The target is an HTH luxR-type domain-containing protein from Chloroflexota.

Target sequence: MVPTRVLNSLKYLFQPAQFVKLDQPLSLALSRLAEEEKQPLNEVGQKMLNFALQHRQEAAQNLETWQALTPREKEITALACLGYTNKEIAEQLFISPATVKTHLRNAKRKFGLRSKLELRKTLSDWDFSRWAA

Starting minibinder sequence: SDALRDLYFHLKDRAFELIAIVRSAEDPDERDRTLDRLELYFDFFAAASAMLRARAAARDGDGSSEDDAEVLEEIKMTYNYLRREIDELASR

Folding the sequences together gives this model.
Amino acid sequence: MVPTRVLNSLKYLFQPAQFVKLDQPLSLALSRLAEEEKQPLNEVGQKMLNFALQHRQEAAQNLETWQALTPREKEITALACLGYTNKEIAEQLFISPATVKTHLRNAKRKFGLRSKLELRKTLSDWDFSRWAA
Amino acid sequence: SDALRDLYFHLKDRAFELIAIVRSAEDPDERDRTLDRLELYFDFFAAASAMLRARAAARDGDGSSEDDAEVLEEIKMTYNYLRREIDELASR
Repeated sequence: MVPTRVLNSLKYLFQPAQFVKLDQPLSLALSRLAEEEKQPLNEVGQKMLNFALQHRQEAAQNLETWQALTPREKEITALACLGYTNKEIAEQLFISPATVKTHLRNAKRKFGLRSKLELRKTLSDWDFSRWAA
Repeated sequence: SDALRDLYFHLKDRAFELIAIVRSAEDPDERDRTLDRLELYFDFFAAASAMLRARAAARDGDGSSEDDAEVLEEIKMTYNYLRREIDELASR
């Protein structure tokens, strides 16, 4: 079920011109960006709101994928996002580097990502500090 | 100088103002309306943040990449702080 806050944000996507009536300084700042980008104000505002909706959807998908990871995949993903090498992960978890590589590959596949760098970027807003120890 | 950067700082400052208003609101209806407005401003803030990151990534600067790294880290920290505060306020 979609939270009420998300539903309220979606109503602005269906009536994008209405959001500029909420804050004159916001409307002025968007107008200056629209001039610089050589785009109509409504198109700039709509692009930004569409990005926000996509971002919320991607965050929800990433959380769902994370919840589907095995416990070992979660541990290895968290340490990889913290910047640990496969060798360091292997040492910390008392497993072989080959085993780390296999779990990381499986986690990347579940996220639909090709590289450890993509995984770190995708989850860059997440707090994995509880796994650092 | 840069309209995108000016927009980013306006959205950041306004989000912090709205957080303070939500925290001090005694009327539940005003609190909910202010929280909805805060979410809208955060959506614009997130978009502006992403646009700034994309512009930094497009640069092949020969001496400015350290400055870009500091700015990008500040943007990331601010985004994470605001998202956590808004989620906490919405859960009460």

Every structure and binding effect described here is a computer prediction, not a measurement.

## Ala48 to Leu

Does the binder's Ala48 to Leu mutant hold on to the target more tightly? Seemingly not; its predicted grip loosens. On the binder's second helix, leucine packs against target Met48, which alanine only brushes, but binder Met51 loses its own contact with that methionine. The larger side chain may simply displace a useful neighbor. The starting design remains the template, the best design so far and the basis for the next mutant.

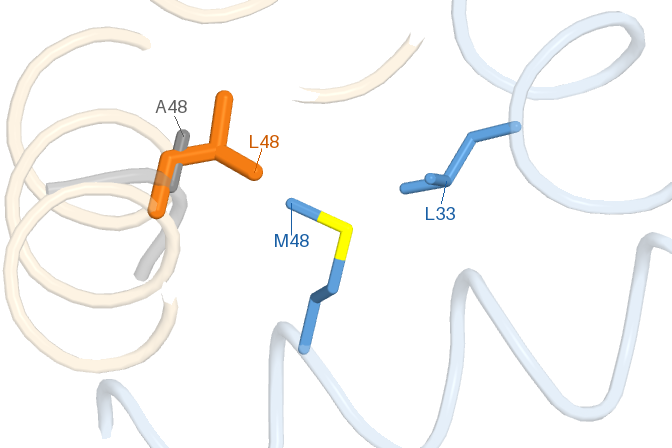
Ala48 to Leu beside target Leu33 and Met48, with the old side chain in gray, the new one in orange and target residues in blue. Each close-up shows one of several predicted models, with close polar atoms joined by dashes; the discussion ignores those that don't recur across predictions.

## Asp43 to Leu

How would you describe the impact of Asp43 to Leu on binding? Negligible, the prediction says. This second-helix aspartate forms a hydrogen bond with target Ser9 and a salt bridge with target Arg56. Leucine gives up both and keeps the packing against target Ala52. Contacts gained and lost elsewhere may even out the trade, and the template stays.

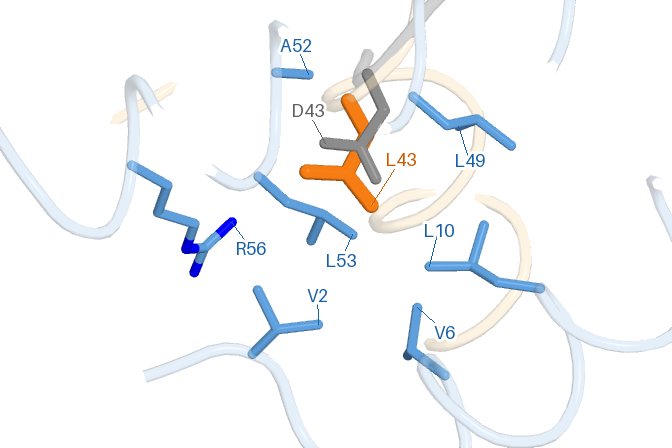
Asp43 to Leu among target residues including Leu49, Ala52, Leu53 and Arg56.

## Asp36 to Ala, Asp43 to Leu

What is the verdict on pairing Asp36 to Ala with Asp43 to Leu? Neutral, as modelled. Binder Leu43 now settles against target Leu49, Ala52 and Leu53, a good hydrophobic match. However, its old polar contacts are gone, and Ala36, two turns earlier, loses aspartate's hydrogen bond to target Asn8. The gains and losses appear to cancel, and the pair is set aside.

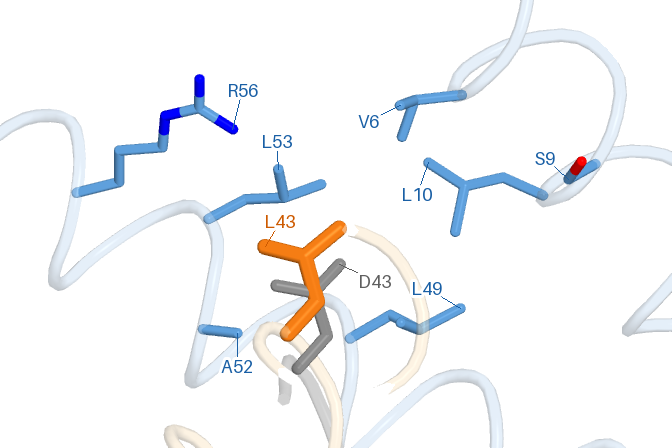
Asp43 to Leu with target neighbors including Ser9, Leu49, Ala52, Leu53 and Arg56.

## Asp36 to His

Will Asp36 to His let the binder engage the target more strongly? No, about as strongly, by prediction. Histidine merely grazes target Asn8 where aspartate makes a hydrogen bond, suggesting that this bond is worth little. The template keeps its aspartate.

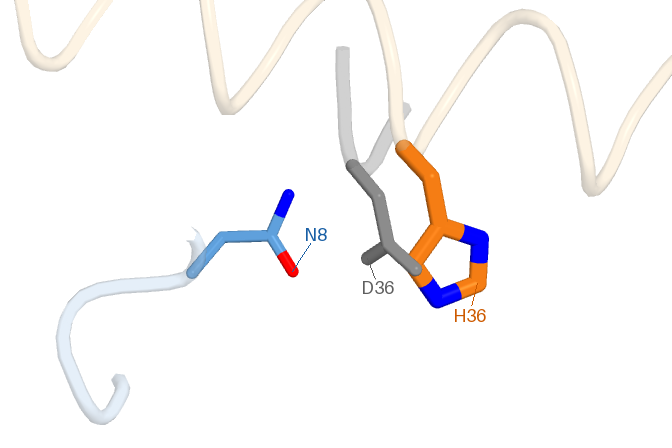
Asp36 to His next to target Asn8.

## Phe44 to Met

Does the Phe44 to Met mutant take a tighter hold? Seemingly not; its computed grip weakens. From the second helix, phenylalanine reaches target Phe19, Leu26, Leu30, Met48 and Leu49. Methionine retains only Leu26 from that group. Both side chains are hydrophobic, but a slim, flexible one probably cannot fill this pocket as a broad ring does. Phenylalanine stays.

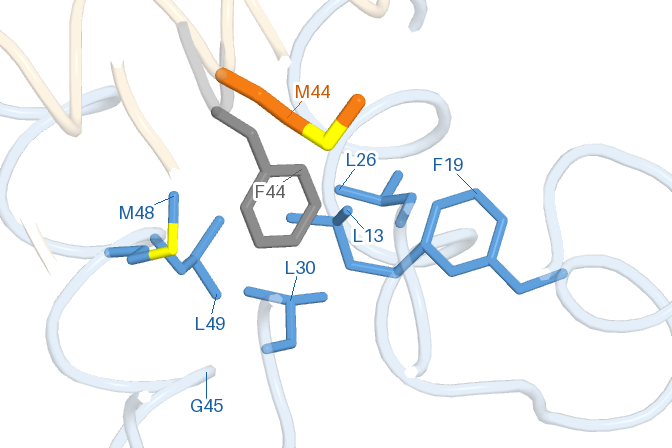
Phe44 to Met amid target residues including Phe19, Leu26, Leu30, Met48 and Leu49.

## His10 to Phe

What impact does His10 to Phe have on binding? A positive one, by prediction. Histidine on the first helix rests against target Pro25, while phenylalanine also covers target Leu26 and Ala29. This nonpolar patch likely prefers a ring without polar nitrogens. Nearby, binder Leu40 and Tyr41 gain interactions with target Leu26, and binder Arg37 forms a salt bridge with target Asp23. This mutant becomes the template.

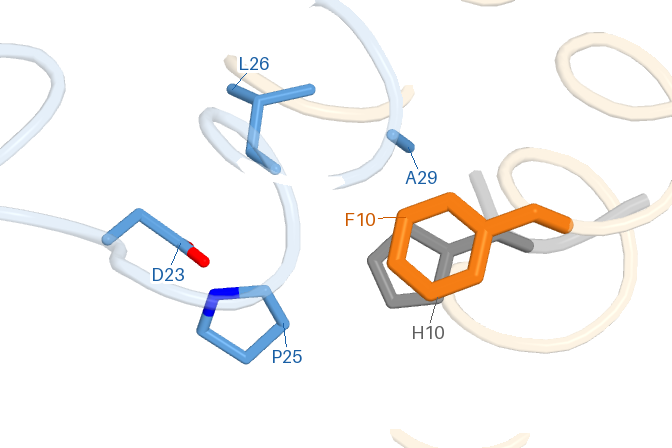
His10 to Phe beside target Asp23, Pro25, Leu26 and Ala29.

## Val71 to Arg

The verdict on Val71 to Arg? Computed to be neutral. Neither side chain makes lasting contact with the target from this third-helix position, so the new charge apparently finds no partner there. It is not carried forward.

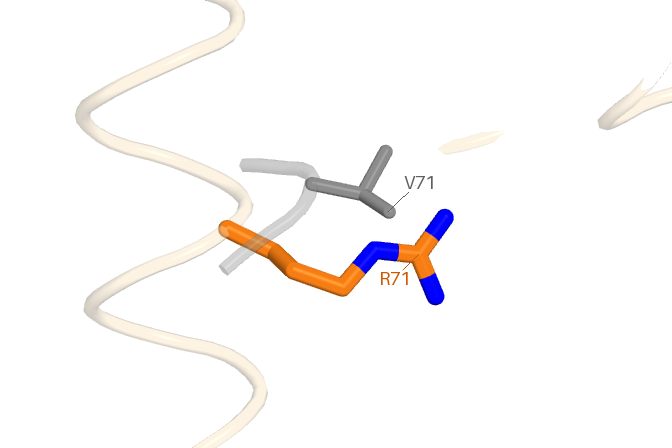
Val71 to Arg, with no target residue near enough to draw.

## Leu7 to Phe

Will Leu7 to Phe make the binder engage more strongly? No, the expected strength is about the same. Leucine on the first helix already meets target Ala29, Leu30, Leu33 and Met48. Phenylalanine adds target Leu26, but the backbone of binder Ala3 loses a hydrogen bond to target Glu36. Leucine seems to fill the space well enough, and it stays.

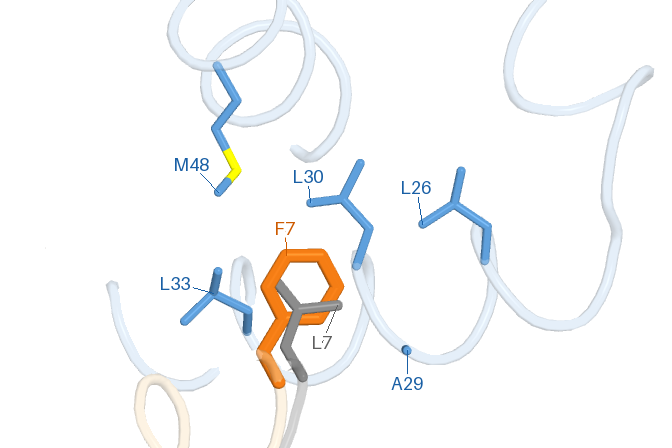
Leu7 to Phe among target Leu26, Ala29, Leu30, Leu33 and Met48.

## Arg83 to Asn

Does the Arg83 to Asn mutant cling more tightly? Seemingly not; its modelled grip stays similar. In the template, this third-helix arginine has no stable target partner. Asparagine finds a hydrogen bond to target Arg5, while binder Tyr41 loses one to the backbone of target Leu26. That may be an even exchange, and the template is unchanged.

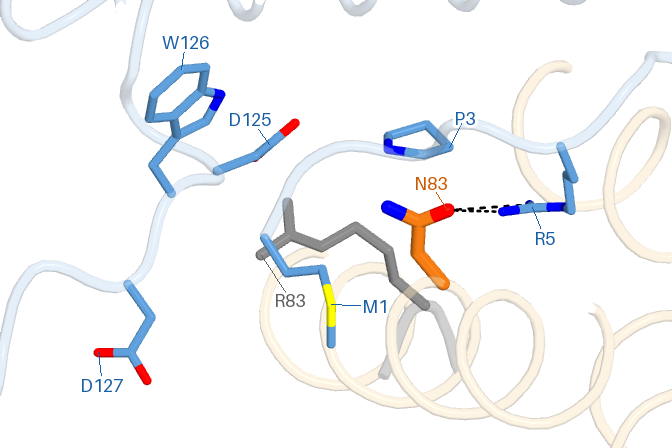
Arg83 to Asn near target residues including Arg5, Asp125, Trp126 and Asp127.

## Ser1 to Lys, Ser91 to Leu

How do Ser1 to Lys and Ser91 to Leu together affect binding? Negligibly, the prediction suggests. At the binder's first position, lysine skims target Glu36 just as serine does. At the end of the third helix, neither serine nor leucine holds a target contact. Both sites look too peripheral to matter, and the serines remain.

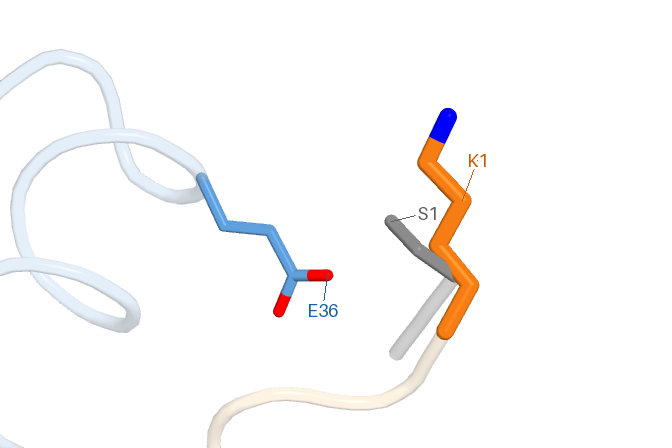
Ser1 to Lys near target Glu36.

## Ala46 to Ile

What is the verdict on Ala46 to Ile? Beneficial, as predicted. Alanine on the second helix scarcely reaches target Phe51, whereas isoleucine lies against target Phe51, Ala52 and His55. Its branched hydrocarbon side chain probably fills space that alanine leaves empty. Although binder Tyr41 loses its hydrogen bond to the target backbone, Ile46 joins Phe10 in the template.

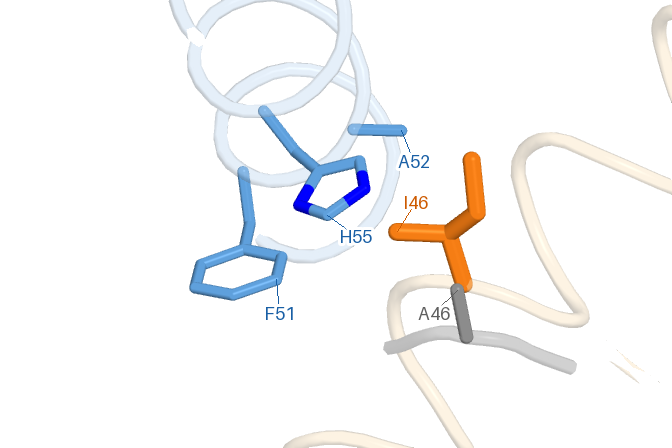
Ala46 to Ile beside target Phe51, Ala52 and His55.

## Arg37 to Val

Will Arg37 to Val strengthen the binder's engagement? No, computed binding is much the same. Valine on the second helix cannot reproduce arginine's salt bridge with target Asp23, and a few other contacts also lapse. The bridge may contribute little, as often happens when water competes for the charges. The template does not change.

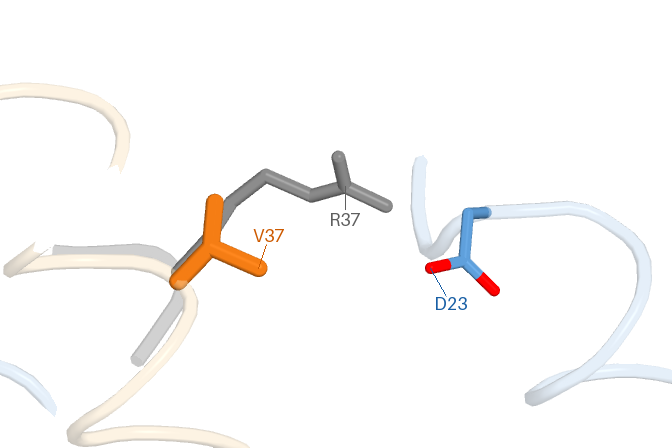
Arg37 to Val near target Asp23.

## Glu39 to Gln, Ile86 to Asp

Does a mutant with Glu39 to Gln and Ile86 to Asp hold on more tightly? Seemingly not; its predicted grip loosens drastically. On the second helix, glutamine still leans on target Arg5 but lacks glutamate's salt bridges to target Arg5 and Arg56. On the third, aspartate only grazes target Arg56, replacing an isoleucine with no lasting target contact.

The whole binder shifts, and its Leu7, Phe10 and Asp43 each lose some packing. Lost charge pairing could be responsible, or aspartate could unsettle the binder's helices. Neither replacement is tried alone, so the cause stays open, and both are dropped.

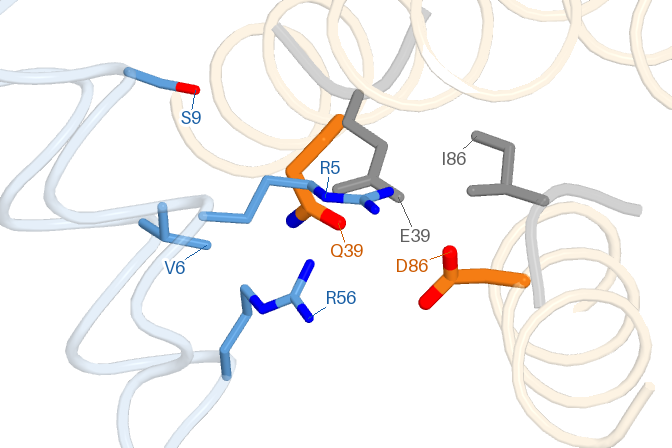
Glu39 to Gln and Ile86 to Asp with target Arg5, Val6, Ser9 and Arg56.

## Asp43 to Leu, Met51 to Arg

How would you describe the impact of Asp43 to Leu with Met51 to Arg? Positive, going by the prediction. Binder Leu43 trades the salt bridge with target Arg56 for hydrophobic packing across target Leu49, Ala52 and Leu53. Farther along the second helix, Arg51 preserves methionine's contact with target Met48 and adds a salt bridge to target Glu37, a dual role that suits its long stem and charged tip.

Leu43 is neutral on the starting design, so it is tempting to credit Arg51. But the template has since changed, and arginine is never tried alone. The two enter the template together.

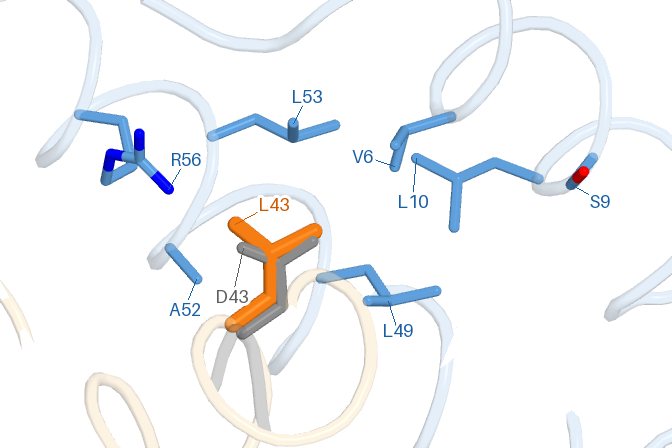
Asp43 to Leu surrounded by target residues including Val6, Leu49, Ala52, Leu53 and Arg56.

## Asp36 to Ala, Arg37 to Asn

The verdict on Asp36 to Ala plus Arg37 to Asn? Neutral, as computed. Alanine gives up a faint contact with target Arg5. Asparagine only brushes target Asp23, losing arginine's salt bridge there and its hydrogen bond to the backbone of target Leu22. These polar contacts again seem dispensable, and the template stands.

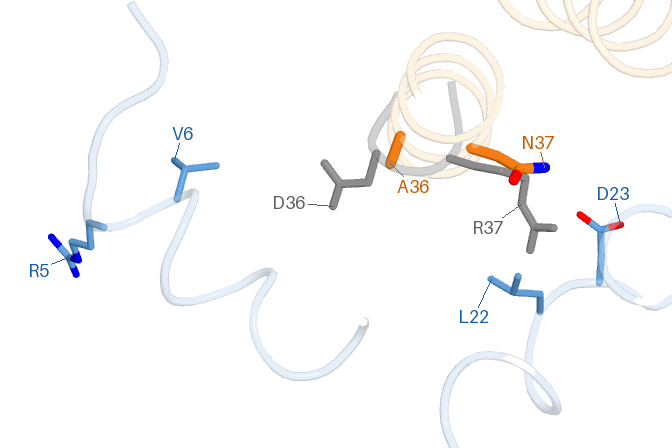
Arg37 to Asn and Asp36 to Ala near target Arg5, Val6, Leu22 and Asp23.

## Arg53 to Lys

Will Arg53 to Lys help the binder engage more strongly? No, about as strongly, as modelled. From the second helix, either side chain forms a salt bridge with target Asp125, so the two positive groups appear interchangeable. Arginine is retained.

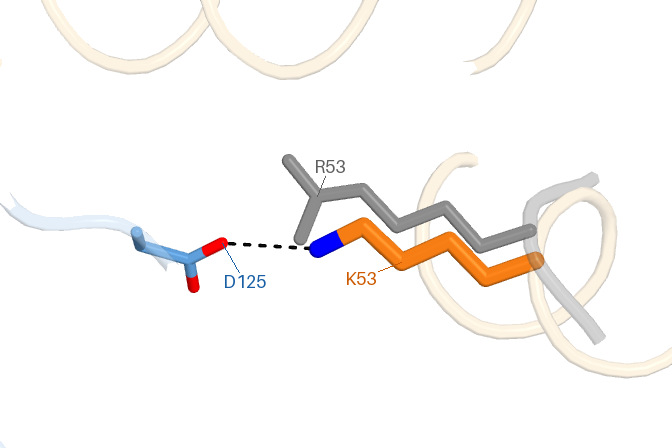
Arg53 to Lys beside target Asp125.

## Asp2 to Met, Leu11 to Tyr

Do Asp2 to Met and Leu11 to Tyr tighten the binder's hold? Seemingly not; its predicted grip slackens. Methionine in the opening loop removes a negative charge close to target Glu36, which ought to ease repulsion. Tyrosine on the first helix skims target Leu26, as leucine does, and also target Leu30. These contacts do not explain the decline, and neither replacement is kept.

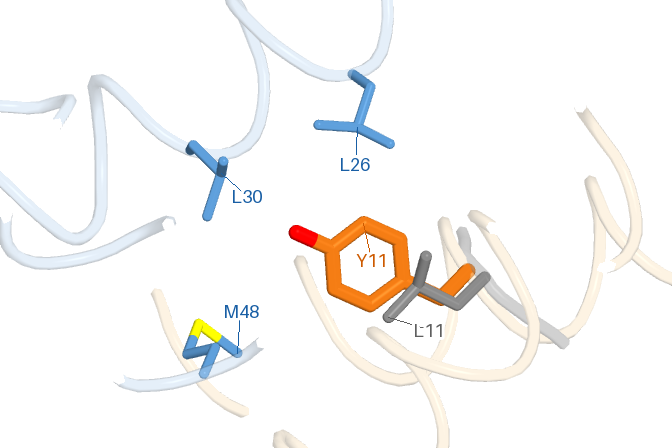
Leu11 to Tyr near target Leu26, Leu30 and Met48.

## Arg37 to Ala

What impact does Arg37 to Ala have on binding? A negligible one, by prediction. Alanine loses the links to target Leu22 and Asp23, with no contact changes elsewhere. This is cleaner evidence that the arginine contributes little, though removing it offers no advantage and it stays.

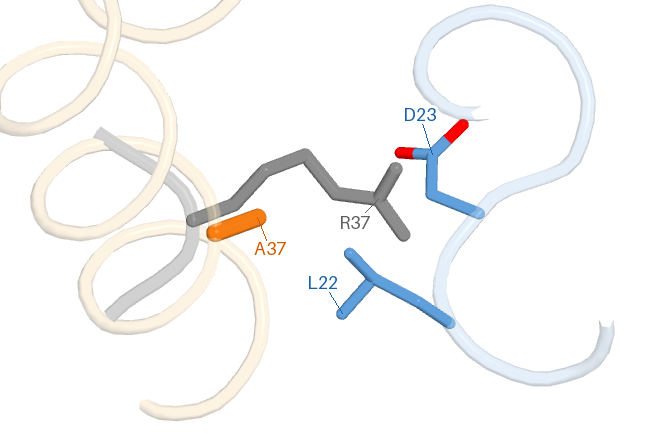
Arg37 to Ala beside target Leu22 and Asp23.

## Asp87 to Gly

What is the verdict on Asp87 to Gly? Predicted to be neutral. This third-helix aspartate hardly reaches target Arg56, so glycine probably has little to lose. New packing of binder Asp36 against target Val6 and binder Leu43 against target Arg56 brings no clear benefit, and the template holds.

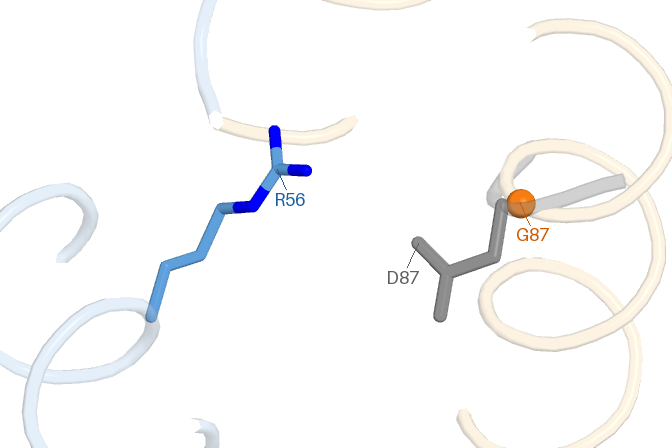
Asp87 to Gly near target Arg56.

## What this target wants

The best design carries His10 to Phe, Asp43 to Leu, Ala46 to Ile and Met51 to Arg. It is predicted to bind far better than the starting design, with a confidently modelled interface.

Final sequence: SDALRDLYFFLKDRAFELIAIVRSAEDPDERDRTLDRLELYFLFFIAASARLRARAAARDGDGSSEDDAEVLEEIKMTYNYLRREIDELASR

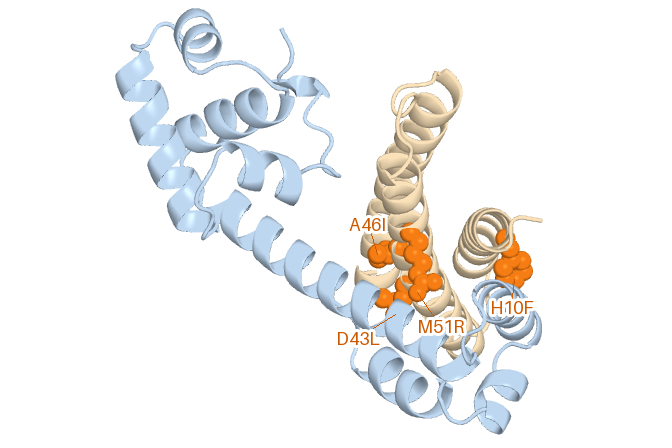
The final complex, with the target in pale blue, the binder in pale orange and side chains that differ from the start as orange spheres.

The predictions favor well-fitted hydrophobic side chains on the binder's first two helices. Binder Phe44 and Leu7 cover the target surface around Leu30 and Met48; position 44 prefers its ring to methionine, while position 7 accepts leucine or phenylalanine. The clearest gains come from extending that coverage, with a nonpolar ring at binder position 10 against target Pro25, Leu26 and Ala29, and a branched side chain at binder position 46 against target Phe51, Ala52 and His55. Binder Leu43 and Arg51 are favored as a pair, combining packing with a salt bridge to target Glu37.

Polar contacts at binder positions 36 and 37 appear optional, and position 53 takes arginine or lysine. Replacements away from the interface bring no predicted gain. The predictions argue against enlarging binder Ala48 to leucine, against combining Met2 with Tyr11 in the binder, and most strongly against neutralizing its Glu39 while replacing its Ile86 with aspartate.